# A nanobody against 3-hydroxybutyryl-CoA dehydrogenase

A methionine on a β-strand was the landmark of this site, with a neighbouring strand on one side and a short helix leading into its own. The target was 3-hydroxybutyryl-CoA dehydrogenase from Gammaproteobacteria, possibly just one domain of the enzyme, and the binder was a 112-residue nanobody.

Target sequence: MAESNAAIQSAAIIGAGTMGRGIAYLFAQKGIRTVLYNRNGNTLNQAREYIAQDLNKKVEQGKIALQDKGAVLANLMFTSVFEAIADSELVIETIAEQEQTKLEVLAAIAAVVKPEHADRHQYLLTVA

Starting nanobody: EVQLVESGGGLVQAGGSLRLSCVASGITLKGSMTAWYRQPPGNERDWVATILSSSTEYADSVKGRFTVSRDNAKNTLYLQMNSLEPEDTATYYCWDTRHRIWGQGTLVTVSS

Predicted structure:
């Protein structure tokens, strides 16, 4: 059976720091449905504001239309609800390198995402 | 053809409630990330609420007062709006991420 190597259509980014929000923003600009997860809601608000500001700049520069700003933001879900990552094809972890924190996050991911089964696939990547 | 059609808008007194509907045709809302936005008069379209599967998120300005939900059998997205304030006056739009389409909007006017 030909395995689908088609472009990823859904992603979840764990960690809304500088790297995580950048990856989420890049994916949203490419039309990928993207969940940006962070335990701290203030960090999520900062990420939303950062992305909106950058999109505003692009609108002002004529690089995108105003409705394109809305469409990019509409590809993003900013959430502190970990279960929201469950249906994403790709999960990217960008949390701090402390080993205990990474193990805690990996255990939480395993609890909410299911192993590959007949009707979906999920891939996990870690970025330090 | 693919369409999202909002309804349920109208004039309501502050403190009142309204329920908006967004009926999809030509597409299936189940499993899609869908959202409500609003455009106050003379302003940009602002995010209100998003639903993906059973997860929901709300703008701070509406949290605790608005509830987004979806009825998959009716292929309909809902926005229950309680404790309405004059600042909630806007045209409300639904959005579907998978098909990248907006509805035509429904006007909500909240009078003091």
């Amino acid at each position: 059976m030909a395995e689908s190597n088609a472009a990823i259509q859904s992603a979840a980014i764990i960690g809304a720091g500088t790297m995580g929000r950048g990856i989420a923003y890049l994916f949203a600009q490419k039309g990928i449905r993207t969940v940006l997860y962070n335990r701290n809601g203030n960090t999520l608000n900062q990420a939303r504001e950062y992305i909106a500001q950058d999109l505003n700049k692009k609108v002002e520069q004529g690089k995108i239309a105003l409705q394109d700003k809305g469409a990019v933001l509409a590809n993003l879900m900013f959430t502190s609800v970990f279960e929201a990552i469950a249906d994403s094809e790709l999960v990217i972890e960008t949390i701090a390198e402390q080993e205990q924190t990474k193990l805690e996050v990996l255990a939480a991911i395993a609890a909410v995402v299911k192993p590959e089964h007949a009707d979906r696939h999920q891939y996990l990547l870690t970025v330090a | 053809e693919v369409q999202l059609v909002e309804s349920g808008g109208g004039l309501v007194q502050a403190g009142g409630s309204l329920r908006l509907s967004c009926v999809a045709s030509g597409i299936t809302l189940k499993g899609s990330m869908t959202a409500w936005y609003r455009q106050p008069p003379g302003n940009e379209r602002d995010w209100v609420a998003t639903i993906l599967s059973s997860s929901t998120e709300y703008a701070d300005s509406v949290k605790g007062r608005f509830t987004v939900s979806r009825d998959n059998a009716k292929n309909t997205l809902y926005l229950q709006m309680n404790s309405l304030e004059p600042e909630d006056t806007a045209t409300y739009y639904c959005w579907d991420t998978r098909h990248r389409i907006w509805g035509q909007g429904t006007l909500v006017t909240v009078s003091s």

All structures and binding effects here were computed rather than measured, so they may be mistaken. Each design added a mutation to the running best and was compared with it. Numbering is sequential along each chain, with no antibody scheme, and mutations always refer to the nanobody.

## CDR3 at the helix end and CDR2 over the strands

T97R replaced a CDR3 threonine that hydrogen-bonded to the backbone of the target's Ala74 and rested against Asn75. It was predicted to impair binding severely. The model could not place this variant reliably, so any explanation is tentative, but a long cation may be unwelcome so near the target's Arg33.

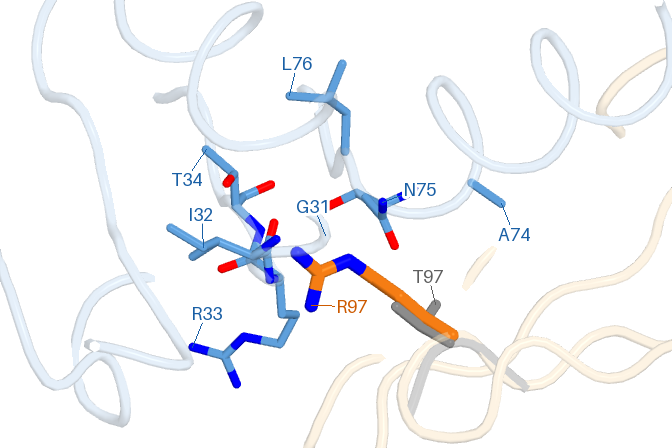
T97R laid onto the earlier pose near target Arg33, Ala74 and Asn75, with the old side chain gray, the new one orange and target residues blue. Only one of the repeated predictions is pictured each time, with dashes for its possible hydrogen bonds; the text counts only contacts that most of the models share.

L52P altered a CDR2 leucine that lay across the target's Arg33 and Met77. Predicted affinity fell steeply, and again no dependable pose emerged. Proline has less reach than leucine and restricts the backbone, so it may have both uncovered that surface and bent the loop.

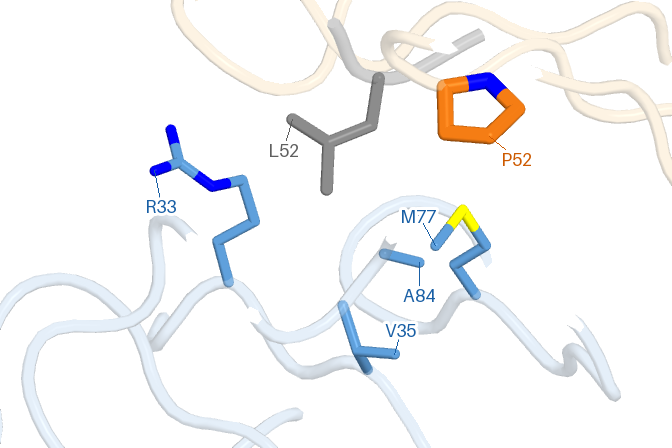
L52P with target Arg33, Val35, Met77 and Ala84.

S55V changed a CDR2 serine that only grazed the target's Met77, Val81 and Ala84. This was predicted to improve binding greatly, and the design became the running best. Valine settled against those residues and also reached Glu83. The patch is mostly nonpolar, so exchanging a hydroxyl for methyl groups probably buried it more effectively.

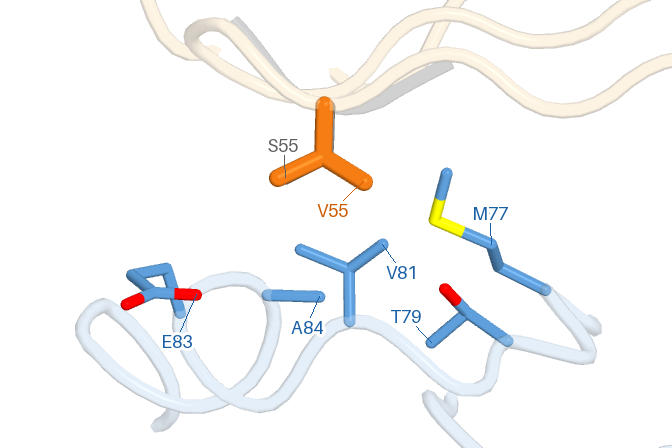
S55V with target Met77, Val81, Glu83 and Ala84.

T97E went into that new background, where the threonine touched the target's Arg33 and still bonded to the Ala74 backbone. The mutation was predicted to be harmless but no real help, and it was not kept. Glutamate stayed against Arg33 and gave up the hydrogen bond. An acid near an arginine may have offset that loss, although no salt bridge appeared.

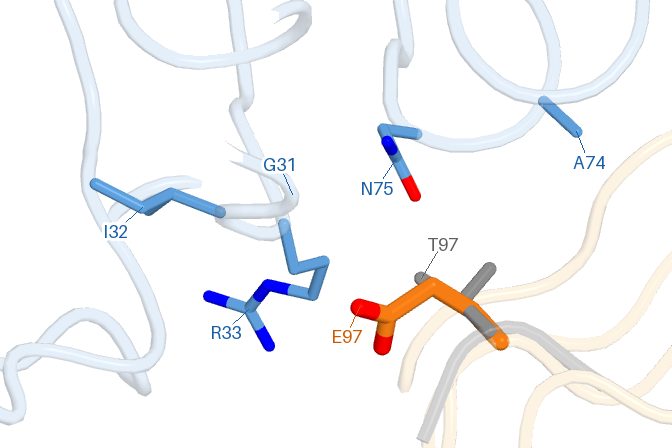
T97E with target Arg33, Ala74 and Asn75.

L52F put an aromatic ring in place of the leucine spanning the target's Arg33 and Met77. By the model, this design was far less likely to bind. Phenylalanine kept Met77 but left Arg33 for Val35 and Asp87. Meanwhile the nanobody's Ser53 gained a hydrogen bond to Asp87, and its Arg98 came close to the target's Arg33. The larger ring may have shifted the fit and brought those like charges together.

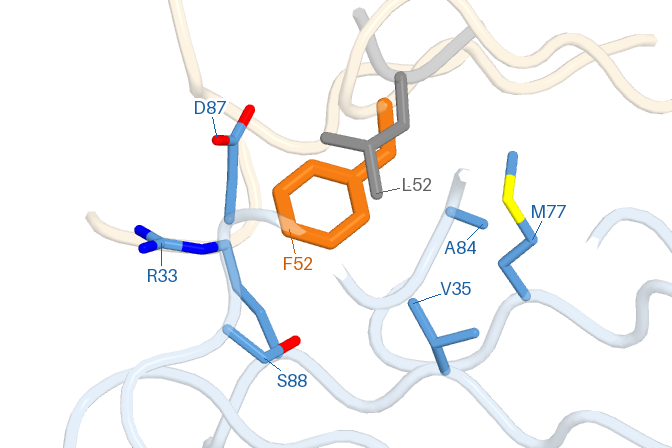
L52F with target Arg33, Val35, Met77 and Asp87.

L52I swapped the same leucine, with its Arg33 and Met77 contacts, for its isomer. It was predicted to destabilize the complex badly. Isoleucine retained both partners, and the nanobody's Thr50 and Thr97 even gained contacts with the target's Met77 and Asn75, respectively. The contacts do not explain the loss, though branching next to the backbone might suit this loop poorly.

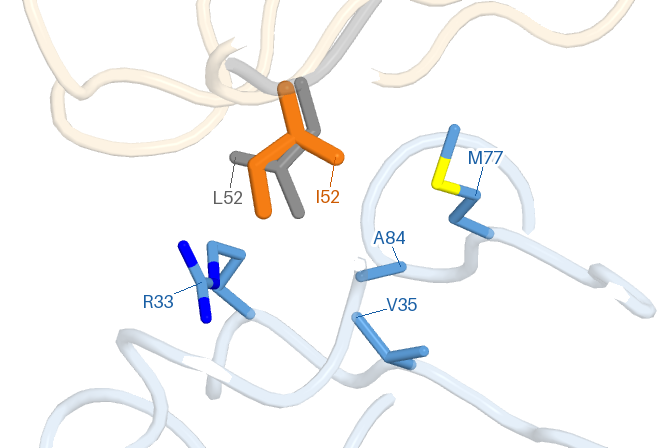
L52I with target Arg33, Val35, Met77 and Ala84.

## CDR3 beside the target's glycine loop

R100Q replaced a CDR3 arginine that leaned on the target's Gly31 and hydrogen-bonded to its backbone. Predicted affinity rose, and this design, carrying S55V + R100Q, became the running best. Glutamine stayed against Gly31 but bonded to Asn75 instead. Elsewhere, the nanobody's Tyr37 gained a hydrogen bond to the Ala74 backbone, its Trp47 met Arg48 and its Thr50 met Met77, while its Val55 lost Glu83. A neutral amide pairs well with asparagine, and shedding positive charge near the target's Arg33 may also have helped.

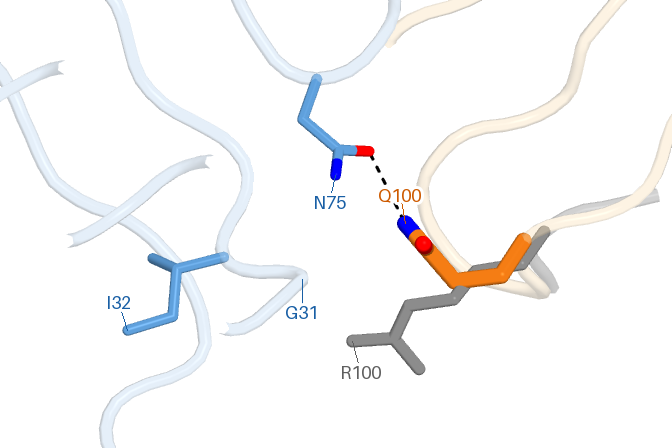
R100Q with target Gly31, Ile32 and Asn75.

## CDR2 around the target's Met77

T50F enlarged a small CDR2 residue that sat against the target's Met77. The mutation was predicted to be very harmful, and the model found no trustworthy arrangement for the complex. With the methionine already surrounded by nanobody side chains, there was plausibly no room for a ring.

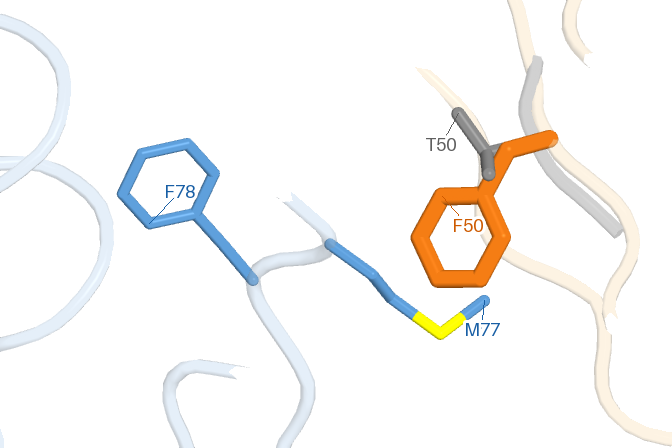
T50F laid onto the earlier pose beside target Met77 and Phe78.

E57K reversed the charge of a CDR2 glutamate that ran along the target's Met77, Phe78 and Thr79 and hydrogen-bonded to Thr79. The design was much less likely to bind, by the model, and its placement was too uncertain to read contacts from. Lysine cannot accept a hydrogen bond as a carboxylate does, which may have cost it the link to Thr79.

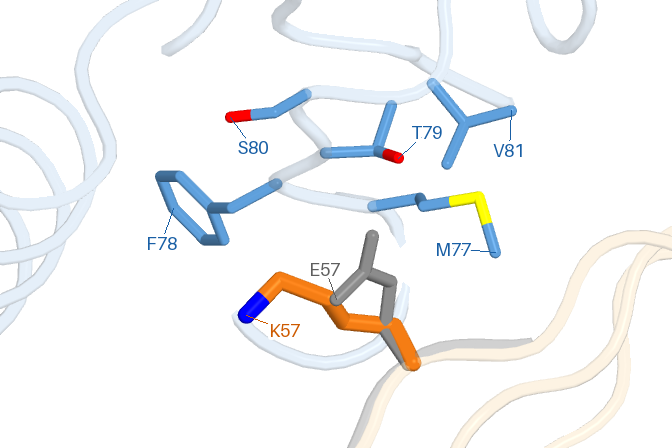
E57K laid onto the earlier pose beside target Met77, Phe78 and Thr79.

E57L gave that glutamate's place along Met77, Phe78 and Thr79 to a nonpolar side chain. Here too, predicted affinity dropped sharply. Leucine touched Met77 and Thr79 but lost Phe78 and the hydrogen bond. The nanobody's Tyr37 lost its bond to Ala74, Trp47 left Arg48, and Val55 traded Met77 for Glu83, while Ser53 gained a bond to Asp87. Together with the lysine result, this suggested that an acceptor here helps hold the whole interface in register.

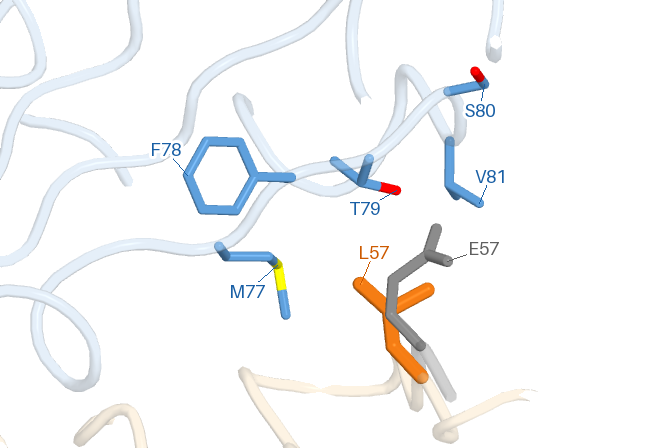
E57L with target Met77, Phe78 and Thr79.

L52Q introduced an amide where leucine covered the target's Arg33 and Met77. It was predicted to impair binding, though the loss was not a drastic one. Glutamine kept both contacts and added a hydrogen bond to the Ala84 backbone, and the nanobody's Ser53 bonded to Asp87. Its flexible chain may have imitated leucine's shape better than proline, phenylalanine or isoleucine could, but the new bonds apparently did not repay the cost of burying a polar group.

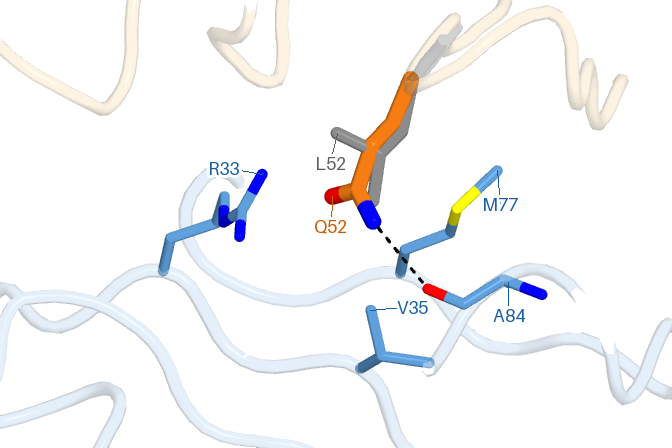
L52Q with target Arg33, Met77 and Ala84.

## CDR3 along the target's Ala74 and Asn75

W95Y shrank a CDR3 tryptophan that covered the target's Ala71 and Ala74 and hydrogen-bonded to the Ala74 backbone. The change was predicted to destabilize the complex. Tyrosine held only its contact with Ala74. The nanobody's Gln100 also lost its bond to Asn75, and its Trp102 slipped off Gly70. Small helix residues leave a flat surface and an accessible backbone, which the broad indole and its NH probably served better.

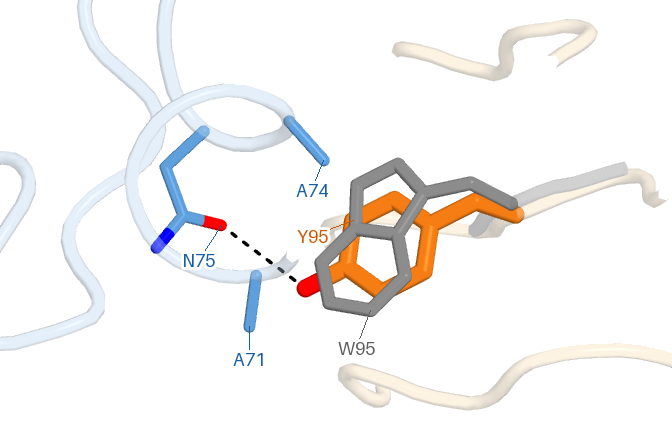
W95Y with target Ala71, Ala74 and Asn75.

T97I removed the hydroxyl from the threonine that touched the target's Arg33 and Asn75 and bonded to the Ala74 backbone. Predicted affinity fell a long way. Isoleucine kept Arg33 and Asn75 without the bond, and the nanobody's Met33 lost the target's Met77. Glutamate had given up the same bond harmlessly, so that loss alone was an incomplete explanation. More likely, this polar spot tolerated a hydroxyl or an acid but not nonpolar bulk or a positive charge.

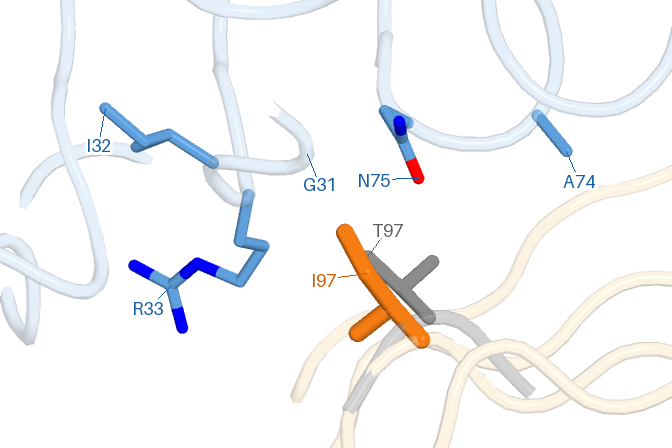
T97I with target Arg33, Ala74 and Asn75.

Q100N shortened the glutamine that rested on the target's Gly31 and hydrogen-bonded to Asn75. Losing that methylene was predicted to be highly harmful. Asparagine made no consistent contact with the target, and the nanobody's Trp102 lost Ala74. Reach seemed to matter, since arginine and glutamine could both span the gap and the shorter amide could not.

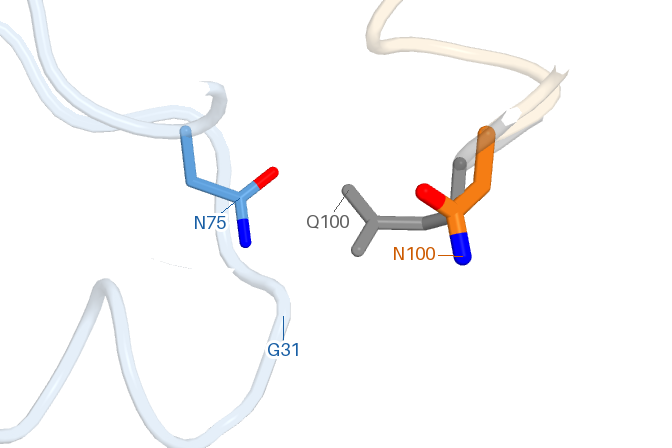
Q100N with target Gly31 and Asn75.

## CDR1 and CDR2 on the strand face

M33I changed the nanobody's CDR1 methionine, which lay across the target's Arg33, Asn75, Leu76 and Met77. Predicted affinity stayed about level, and the mutation was not carried forward. Isoleucine kept only Arg33 and Met77. However, the backbone of the nanobody's Gly31 gained a hydrogen bond to the target's Arg33, and its Thr97 gained one to Asn75, perhaps compensating for the smaller footprint.

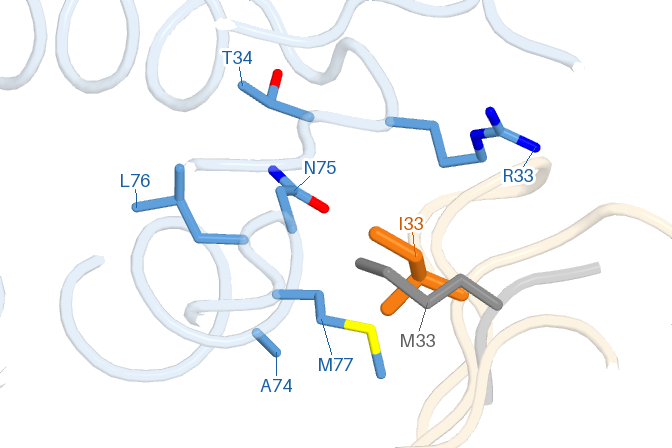
M33I with target Arg33, Asn75, Leu76 and Met77.

V55I lengthened the valine that sat on the target's Met77, Val81 and Ala84. By the model, the design was about equally likely to bind, so valine stayed. Isoleucine touched the same residues, suggesting that valine already covered the useful part of the patch.

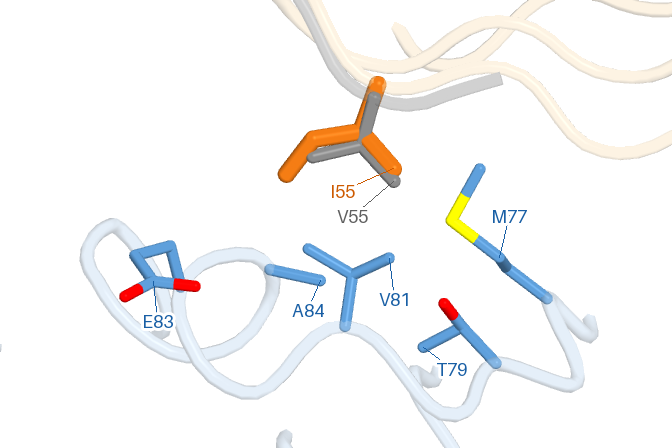
V55I with target Met77, Val81 and Ala84.

## The complex as a whole

The best design overall was S55V + R100Q, which was predicted to bind far better than the starting nanobody and had a confidently modelled interface.

Final nanobody: EVQLVESGGGLVQAGGSLRLSCVASGITLKGSMTAWYRQPPGNERDWVATILSSVTEYADSVKGRFTVSRDNAKNTLYLQMNSLEPEDTATYYCWDTRHQIWGQGTLVTVSS

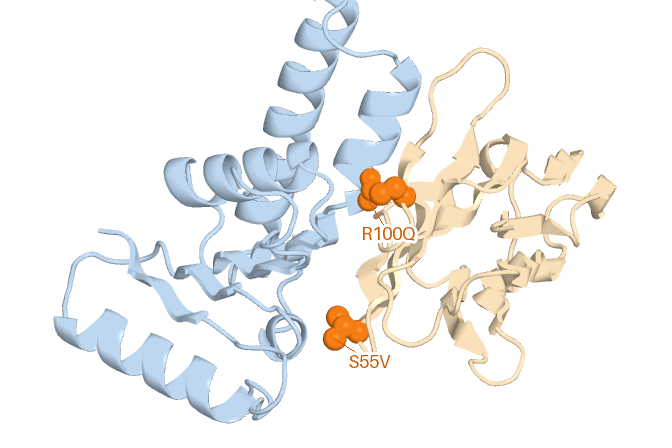
The whole final complex, with the target pale blue, the nanobody pale orange and the side chains changed by S55V + R100Q as orange spheres.

## What this target wants from a binder

Around the target's Met77, the predictions favored closely fitted, modestly sized side chains. That meant leucine specifically at nanobody position 52, valine or isoleucine at 55, methionine or isoleucine at 33, and the small threonine at 50. Glutamate at 57 supplied the hydrogen bond to the target's Thr79.

Around the target's Ala74 and Asn75, they favored tryptophan at nanobody position 95, threonine or glutamate at 97, and glutamine at 100 for its reach and neutral amide. The framework's Tyr37, Trp47 and Trp102 added contacts, and its Glu44 formed a salt bridge with the target's Lys69, but none of these was varied.

The predictions argued against aromatic rings at 50 or 52, against proline, isoleucine or glutamine at 52, and against lysine or leucine at 57. They also disfavored arginine or isoleucine at 97, tyrosine at 95, and the shorter amide at 100. Nonpolar additions helped where a serine had left a nonpolar patch poorly covered, but not where they displaced a hydrogen-bonding side chain.